# Nanobody mutations against a *Porphyromonas somerae* glycosyltransferase family 2 protein

Target sequence: MVKSTNRMNTTKLLSIIIPAYNVAPYIGKCLDSCLNQDIPHEHYEIIVVDDGSKDDTALVVKQYCNEYPNISYHYQETVAHSSLGVLV

Starting nanobody, numbered sequentially along the chain: QVQLVESGGRLVQTGGSLRLSCAASGDISSLRTMGWFRQAPGKEREFVAAIRLRGGFTYYADSVAGRFTISRDNAKNTVALQMNSLKPEDTAIYYCAAGVLPFSEESYRYWGQGTQVTVSS

In silico complex, binder last:
Amino acid sequence: MVKSTNRMNTTKLLSIIIPAYNVAPYIGKCLDSCLNQDIPHEHYEIIVVDDGSKDDTALVVKQYCNEYPNISYHYQETVAHSSLGVLV
Amino acid sequence: QVQLVESGGRLVQTGGSLRLSCAASGDISSLRTMGWFRQAPGKEREFVAAIRLRGGFTYYADSVAGRFTISRDNAKNTVALQMNSLKPEDTAIYYCAAGVLPFSEESYRYWGQGTQVTVSS
Repeated sequence: MVKSTNRMNTTKLLSIIIPAYNVAPYIGKCLDSCLNQDIPHEHYEIIVVDDGSKDDTALVVKQYCNEYPNISYHYQETVAHSSLGVLV
Repeated sequence: QVQLVESGGRLVQTGGSLRLSCAASGDISSLRTMGWFRQAPGKEREFVAAIRLRGGFTYYADSVAGRFTISRDNAKNTVALQMNSLKPEDTAIYYCAAGVLPFSEESYRYWGQGTQVTVSS
């Protein structure tokens, strides 16, 4: 079953993983560098892992996700305060 | 096929304000970003500010954040740069540019001729 119109013909050559924490002023420059490659965007992915930012990091990255389907954003809470009620 | 014309550059005193304007003509449908760069004498051209054409999200260089504001009038394809609290180090030729990636100078395919801003002590 196909979830995307171009999934059957697209082979990812690499995944670029970007850990991010309070990098709103810098993350746009980083993403521009990753996007400015000789490889068609459908052949690689950029995965931003937000390690609990408190600034506008998420807002900046989501503007890129709206324009570039090969970028994804994942938020994760820092371990020290990750709802430690689960530690029951 | 796209033409950009800057206006508004002039001499101002330290602490003053100035508004630059950039009018775009032609087909901008393939573009995603408009922005401003500046070049001081003897220095390389540097990024100042950019605005996404879809959604209007803005980006600023650290050296101008909080002092400069980029805005867009979609009805007229005009981008403006409001410059407040000007300093002598803001003296430069300011270029309007249009392209794809906000921080990648290479992705800006169209450039204006520039407008001189001079900030006196």

All structures and outcomes here were computed, and none was confirmed by experiment.

1. Basically, P102K pushed predicted binding sharply downward. The CDR3 proline had rested against target Y64, and with lysine the complex could not be modelled reliably. A long, charged side chain was probably a poor substitute for a compact ring that also stiffened the loop.

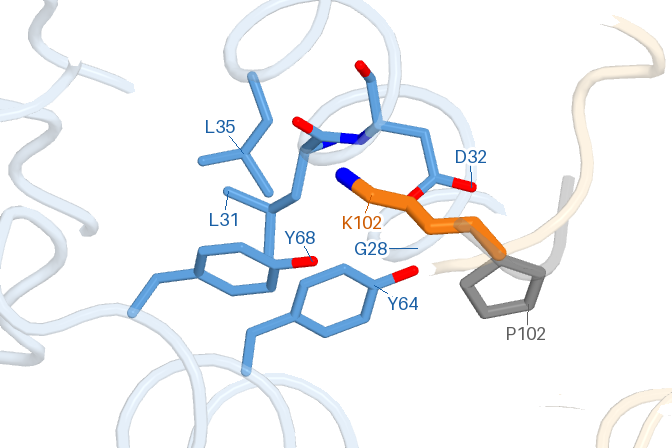
P102K laid onto the earlier design's pose near target D32, L35, Y64 and Y68, with the old side chain gray, the new one orange and target residues blue. Only one of the repeated predictions is pictured each time, with dashes for its possible hydrogen bonds; the description keeps to bonds found in a majority of the models.

2. Predicted binding after L101G was much weaker. This CDR3 leucine had lain against target D32, L35, N36 and Y68, whereas the glycine mutant found no dependable placement. Removing the side chain presumably left that patch uncovered and loosened the loop.

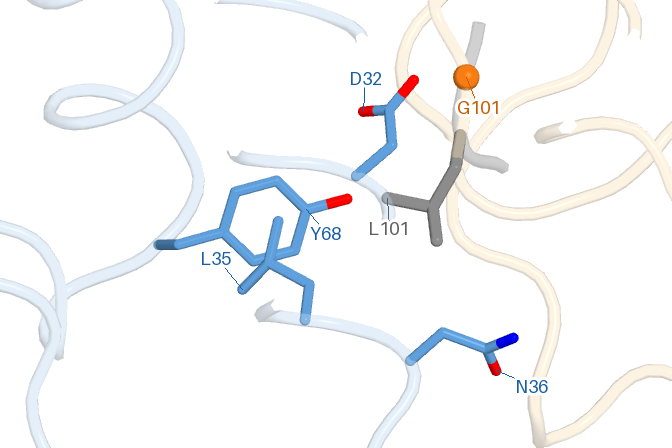
L101G with target D32, L35, N36 and Y68.

3. Our calculations indicated that R52F+F57N strongly favored complex formation. In CDR2, R52 had leaned on target Q63, while F52 reached Y64, E67 and Y68, plausibly a good setting for an aromatic ring. N57 traded the old phenylalanine's packing across target L59, V60 and Q63 for packing and a hydrogen bond at Q63. Nanobody Y59 also gained a hydrogen bond to Q63, and the G55 and V100 backbones bonded to target E67 and Y68, respectively, although nanobody R32 lost its salt bridge to E67. The mutations' separate shares were unresolved, and the pair became the template.

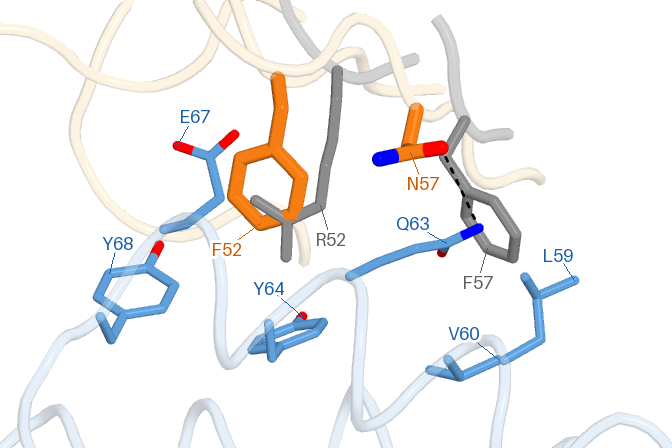
R52F+F57N with target L59, V60, Q63, Y64, E67 and Y68.

4. With F52N+N57Q, modelled binding weakened greatly, and no trustworthy arrangement emerged. The mutant removed the ring lying against target Y64, E67 and Y68 and lengthened the amide that had bonded to Q63. Either could have been responsible.

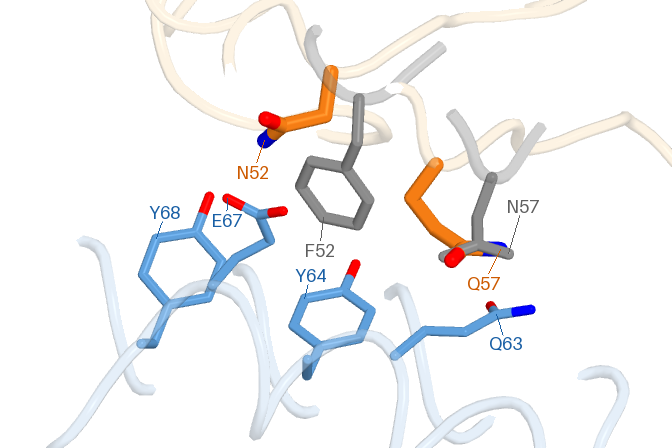
F52N+N57Q with target Q63, Y64, E67 and Y68.

5. Basically, E106D moved predicted binding upward, and it joined the template. Both acids at this CDR3 position hydrogen-bonded to target N36, so the contacts did not explain the gain. The shorter aspartate may have made the bond with less flexibility to give up.

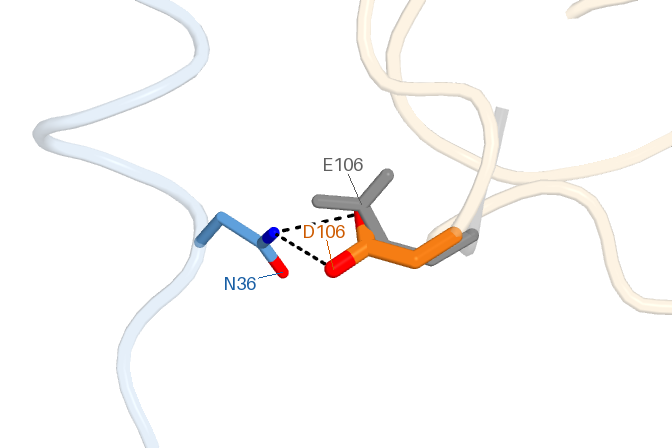
E106D with target N36.

6. Computed binding after Y59V was far weaker. The CDR2 tyrosine had hydrogen-bonded to target Q63 and packed against Y64. Valine only grazed Q63, and nanobody N57 also lost its bond to that glutamine. The position seemed to need tyrosine's reach, with both a ring and a polar tip.

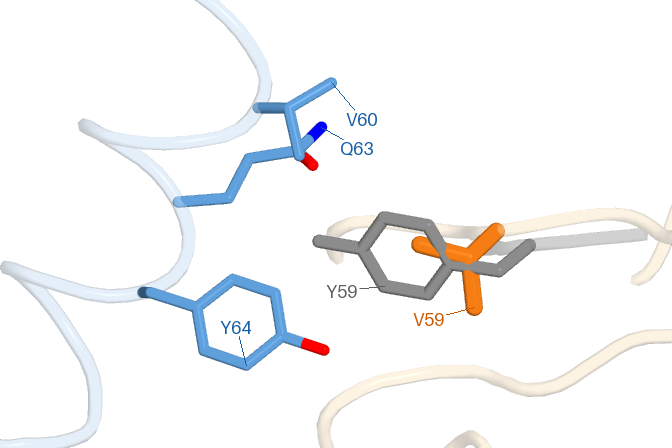
Y59V with target V60, Q63 and Y64.

7. Our calculations indicated that R54P+F103Y strongly disfavored complex formation, leaving the binding mode uncertain. In CDR2, R54 had formed a salt bridge with target E67 and a hydrogen bond to the N66 backbone. In CDR3, F103 had covered target G28, K29 and D32, bonding to D32 through its backbone. Proline could not replace the arginine's interactions and might have distorted the loop, but it was not tested apart from the tyrosine.

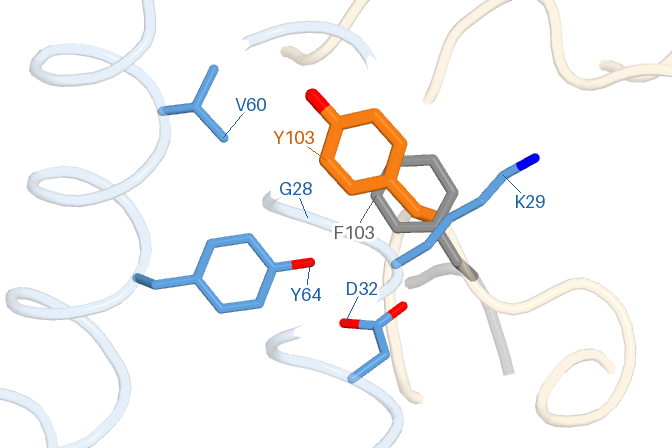
F103Y, from R54P+F103Y, with target G28, K29, D32, V60 and Y64.

8. With L31S, predicted binding held about steady. Neither side chain at this CDR1 position touched the target consistently, which probably accounted for the indifference. The template kept its leucine.

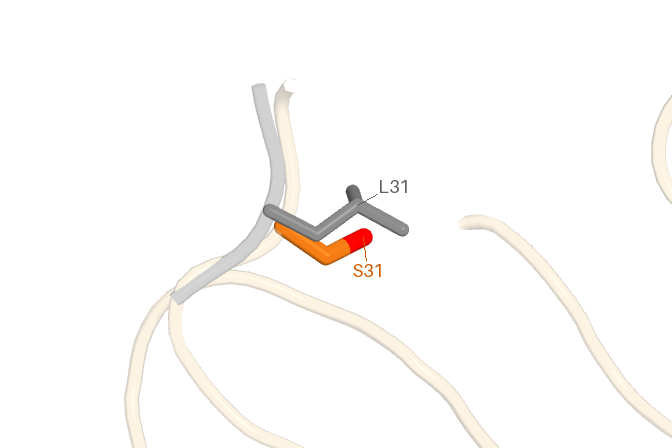
L31S in the nanobody, with no target residue close enough to be drawn.

9. Basically, F52L+P102V drove predicted binding far downward, and the nanobody could not be placed with confidence. Both original rings had packed against target Y64, with F52 also reaching E67 and Y68. The replacements were still hydrophobic, suggesting that shape or loop rigidity mattered at one or both positions.

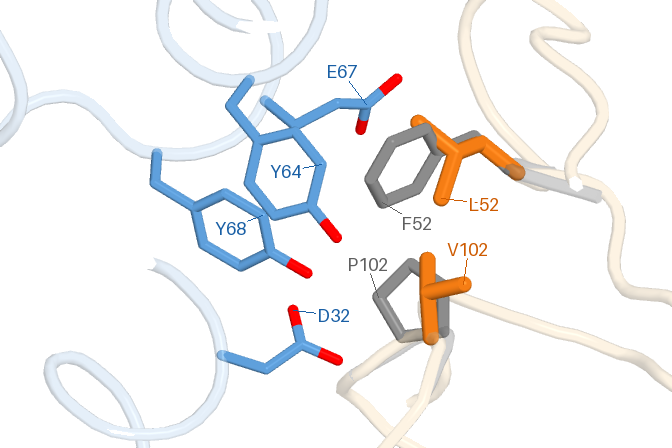
F52L+P102V laid onto the earlier design's pose, with target D32, Y64, E67 and Y68.

10. Predicted binding after F52N was much weaker, again without a reliable model of the complex. This mutation was therefore damaging even without N57Q. A small amide apparently could not stand in for the phenyl ring against target Y64, E67 and Y68.

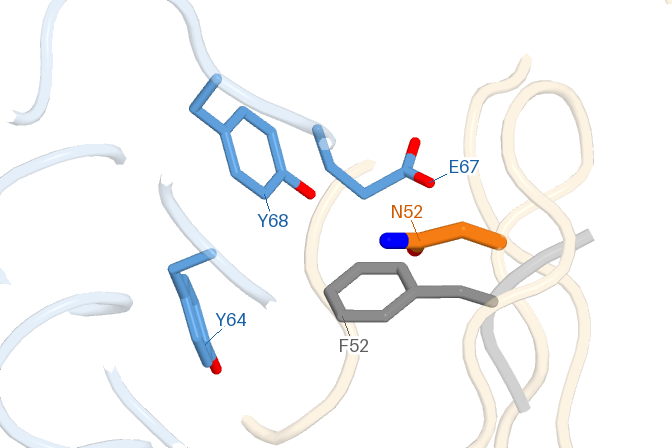
F52N with target Y64, E67 and Y68.

11. Our calculations indicated that G55S+V100D favored complex formation. In CDR2, the glycine's backbone bond to target E67 gave way to a hydrogen bond from serine, a suitable partner for a carboxylate. In CDR3, D100 kept the backbone bond that valine had made to target Y68, and nanobody R32 gained packing against E67. Neither mutation could be credited alone, and both entered the template.

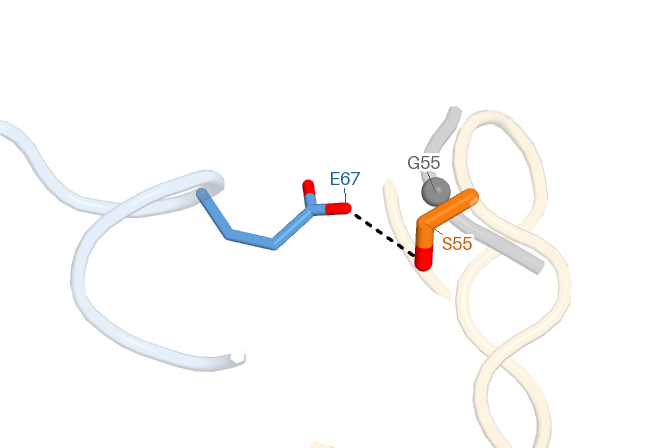
G55S, from G55S+V100D, with target E67.

12. With S55F+F103Y, modelled binding stayed about level, and the template was unchanged. F55 packed against target N66 in place of the serine's bond to E67, while nanobody D100 gained a hydrogen bond to target Y68. Y103 reproduced the phenylalanine's contacts with target G28, K29 and D32. That apparent tolerance made R54P the likelier cause of the loss in mutant 7.

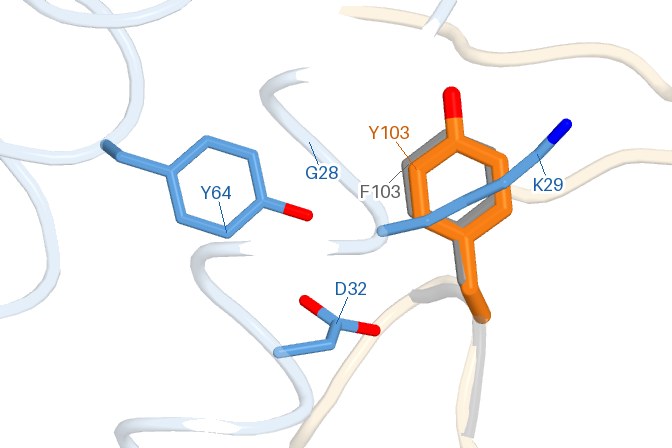
F103Y, from S55F+F103Y, with target G28, K29, D32 and Y64.

13. Basically, L101S pushed predicted binding downward. Serine touched and hydrogen-bonded to target D32 but abandoned L35, N36 and Y68. Nanobody R54 regained its bonds to target N66 and E67, while R32 lost its packing and salt bridge at E67, and Y59 came off target Y64. Together with glycine, this suggested that position 101 needed nonpolar bulk for which a hydrogen bond did not compensate.

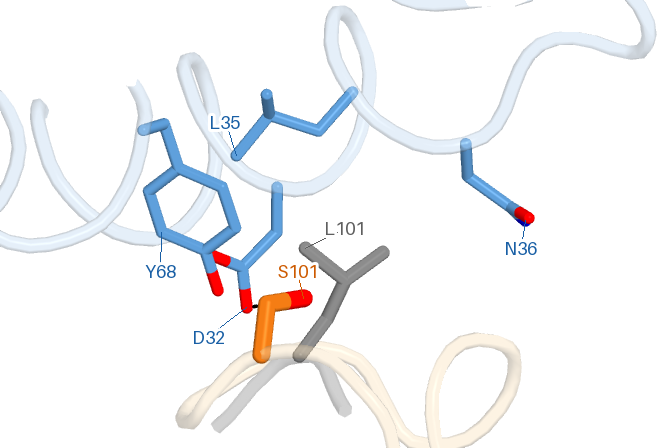
L101S with target D32, L35, N36 and Y68.

14. Computed binding after R32W was far weaker, with no convincing placement on the target. In the template, this CDR1 arginine packed against target E67 and Y68, hydrogen-bonded to the E67 backbone and formed a salt bridge with its side chain. Tryptophan lacked the charge and was probably too broad and rigid for the same space.

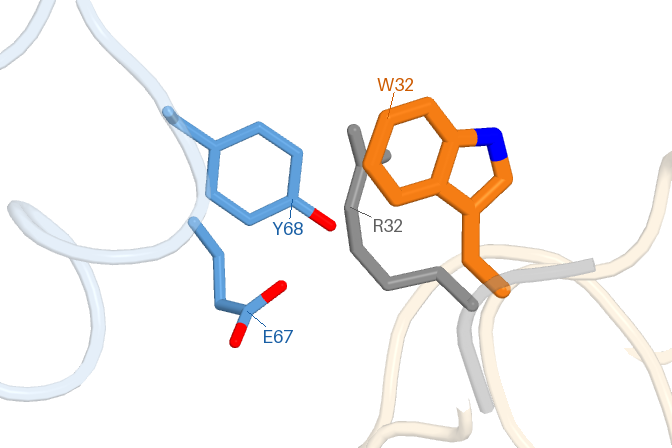
R32W with target E67 and Y68.

15. Our calculations indicated that D100N+F103Y was roughly neutral toward complex formation, so it was not carried forward. N100 kept the backbone bond to target Y68, and Y103 again preserved the contacts with G28, K29 and D32. Nanobody S104 gained a hydrogen bond to target D32, while R32 lost its packing and salt bridge at E67. The charge at position 100 seemed dispensable, although opposing effects could have cancelled.

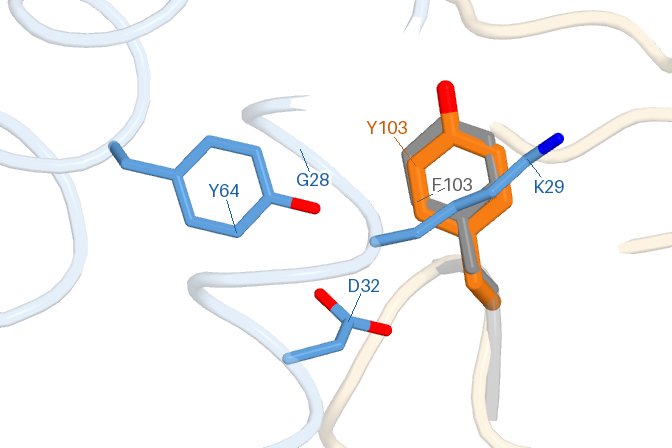
F103Y, from D100N+F103Y, with target G28, K29, D32 and Y64.

16. With F52L+D106S, predicted binding weakened greatly. Leucine reached target E67 but neither Y64 nor Y68, whereas S106 preserved the hydrogen bond to N36. Nanobody P102 picked up contact with target D32, but R32 lost its packing on E67 and Y59 its bond to Q63. The lost aromatic contacts were the likelier explanation, though F52L was not isolated.

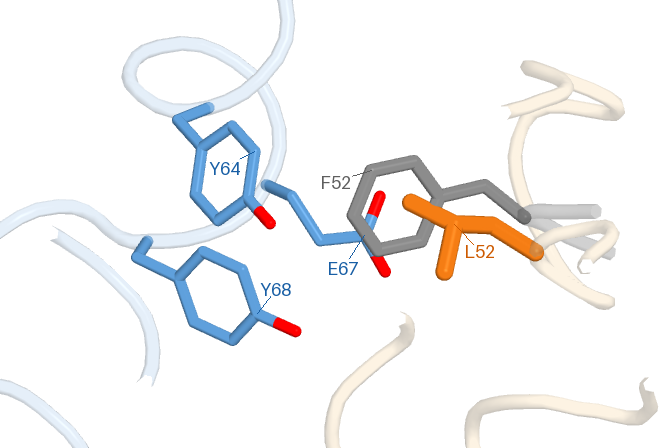
F52L, from F52L+D106S, with target Y64, E67 and Y68.

17. Basically, F52S sent predicted binding steeply downward. Serine hydrogen-bonded to target E67 but gave up the ring's packing on Y64, E67 and Y68. Nanobody N57 gained a bond to the target Q63 backbone, yet R32 lost its packing on E67, Y59 its bond to Q63 and D100 its backbone bond to Y68. The phenylalanine appeared to support the surrounding contacts as well as making its own.

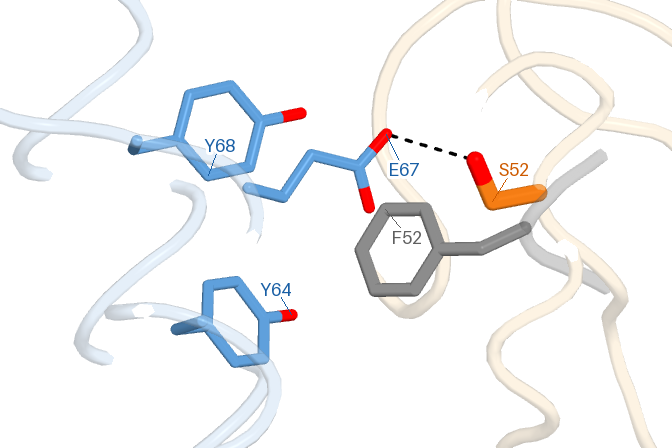
F52S with target Y64, E67 and Y68.

The best design was mutant 11, carrying R52F+G55S+F57N+V100D+E106D. It had a confidently modelled interface and was predicted to bind far better than the starting nanobody.

Its sequence: QVQLVESGGRLVQTGGSLRLSCAASGDISSLRTMGWFRQAPGKEREFVAAIFLRSGNTYYADSVAGRFTISRDNAKNTVALQMNSLKPEDTAIYYCAAGDLPFSEDSYRYWGQGTQVTVSS

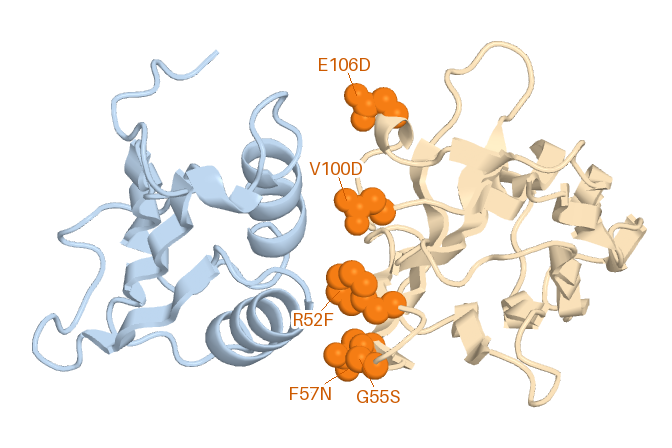
The whole final complex, with the target pale blue, the nanobody pale orange and side chains that differ from the start as orange spheres.

Overall, the predictions favored close packing on the mostly helical target surface around Y64, Y68, L35 and D32. On the nanobody, that meant an aromatic ring at 52, leucine's nonpolar bulk at 101, proline at 102 and a tyrosine at 59 that reached both target Q63 and Y64. Either phenylalanine or tyrosine seemed acceptable at 103, over target G28, K29 and D32.

Around that core, the models preferred arginine at nanobody position 32 facing target E67, and aspartate over glutamate at 106 facing target N36. Nanobody N57, S55 and D100 each arrived in a favorable pair, so their individual value remained uncertain. Positions 55 and 100 appeared to tolerate alternatives, as did 31, which made no consistent contact.

The predictions argued against shrinking nanobody residues 52, 59 or 101, and against lysine at 102, tryptophan at 32 and probably proline at 54. At both 52 and 101, a new hydrogen bond from a small side chain did not make up for the packing it replaced.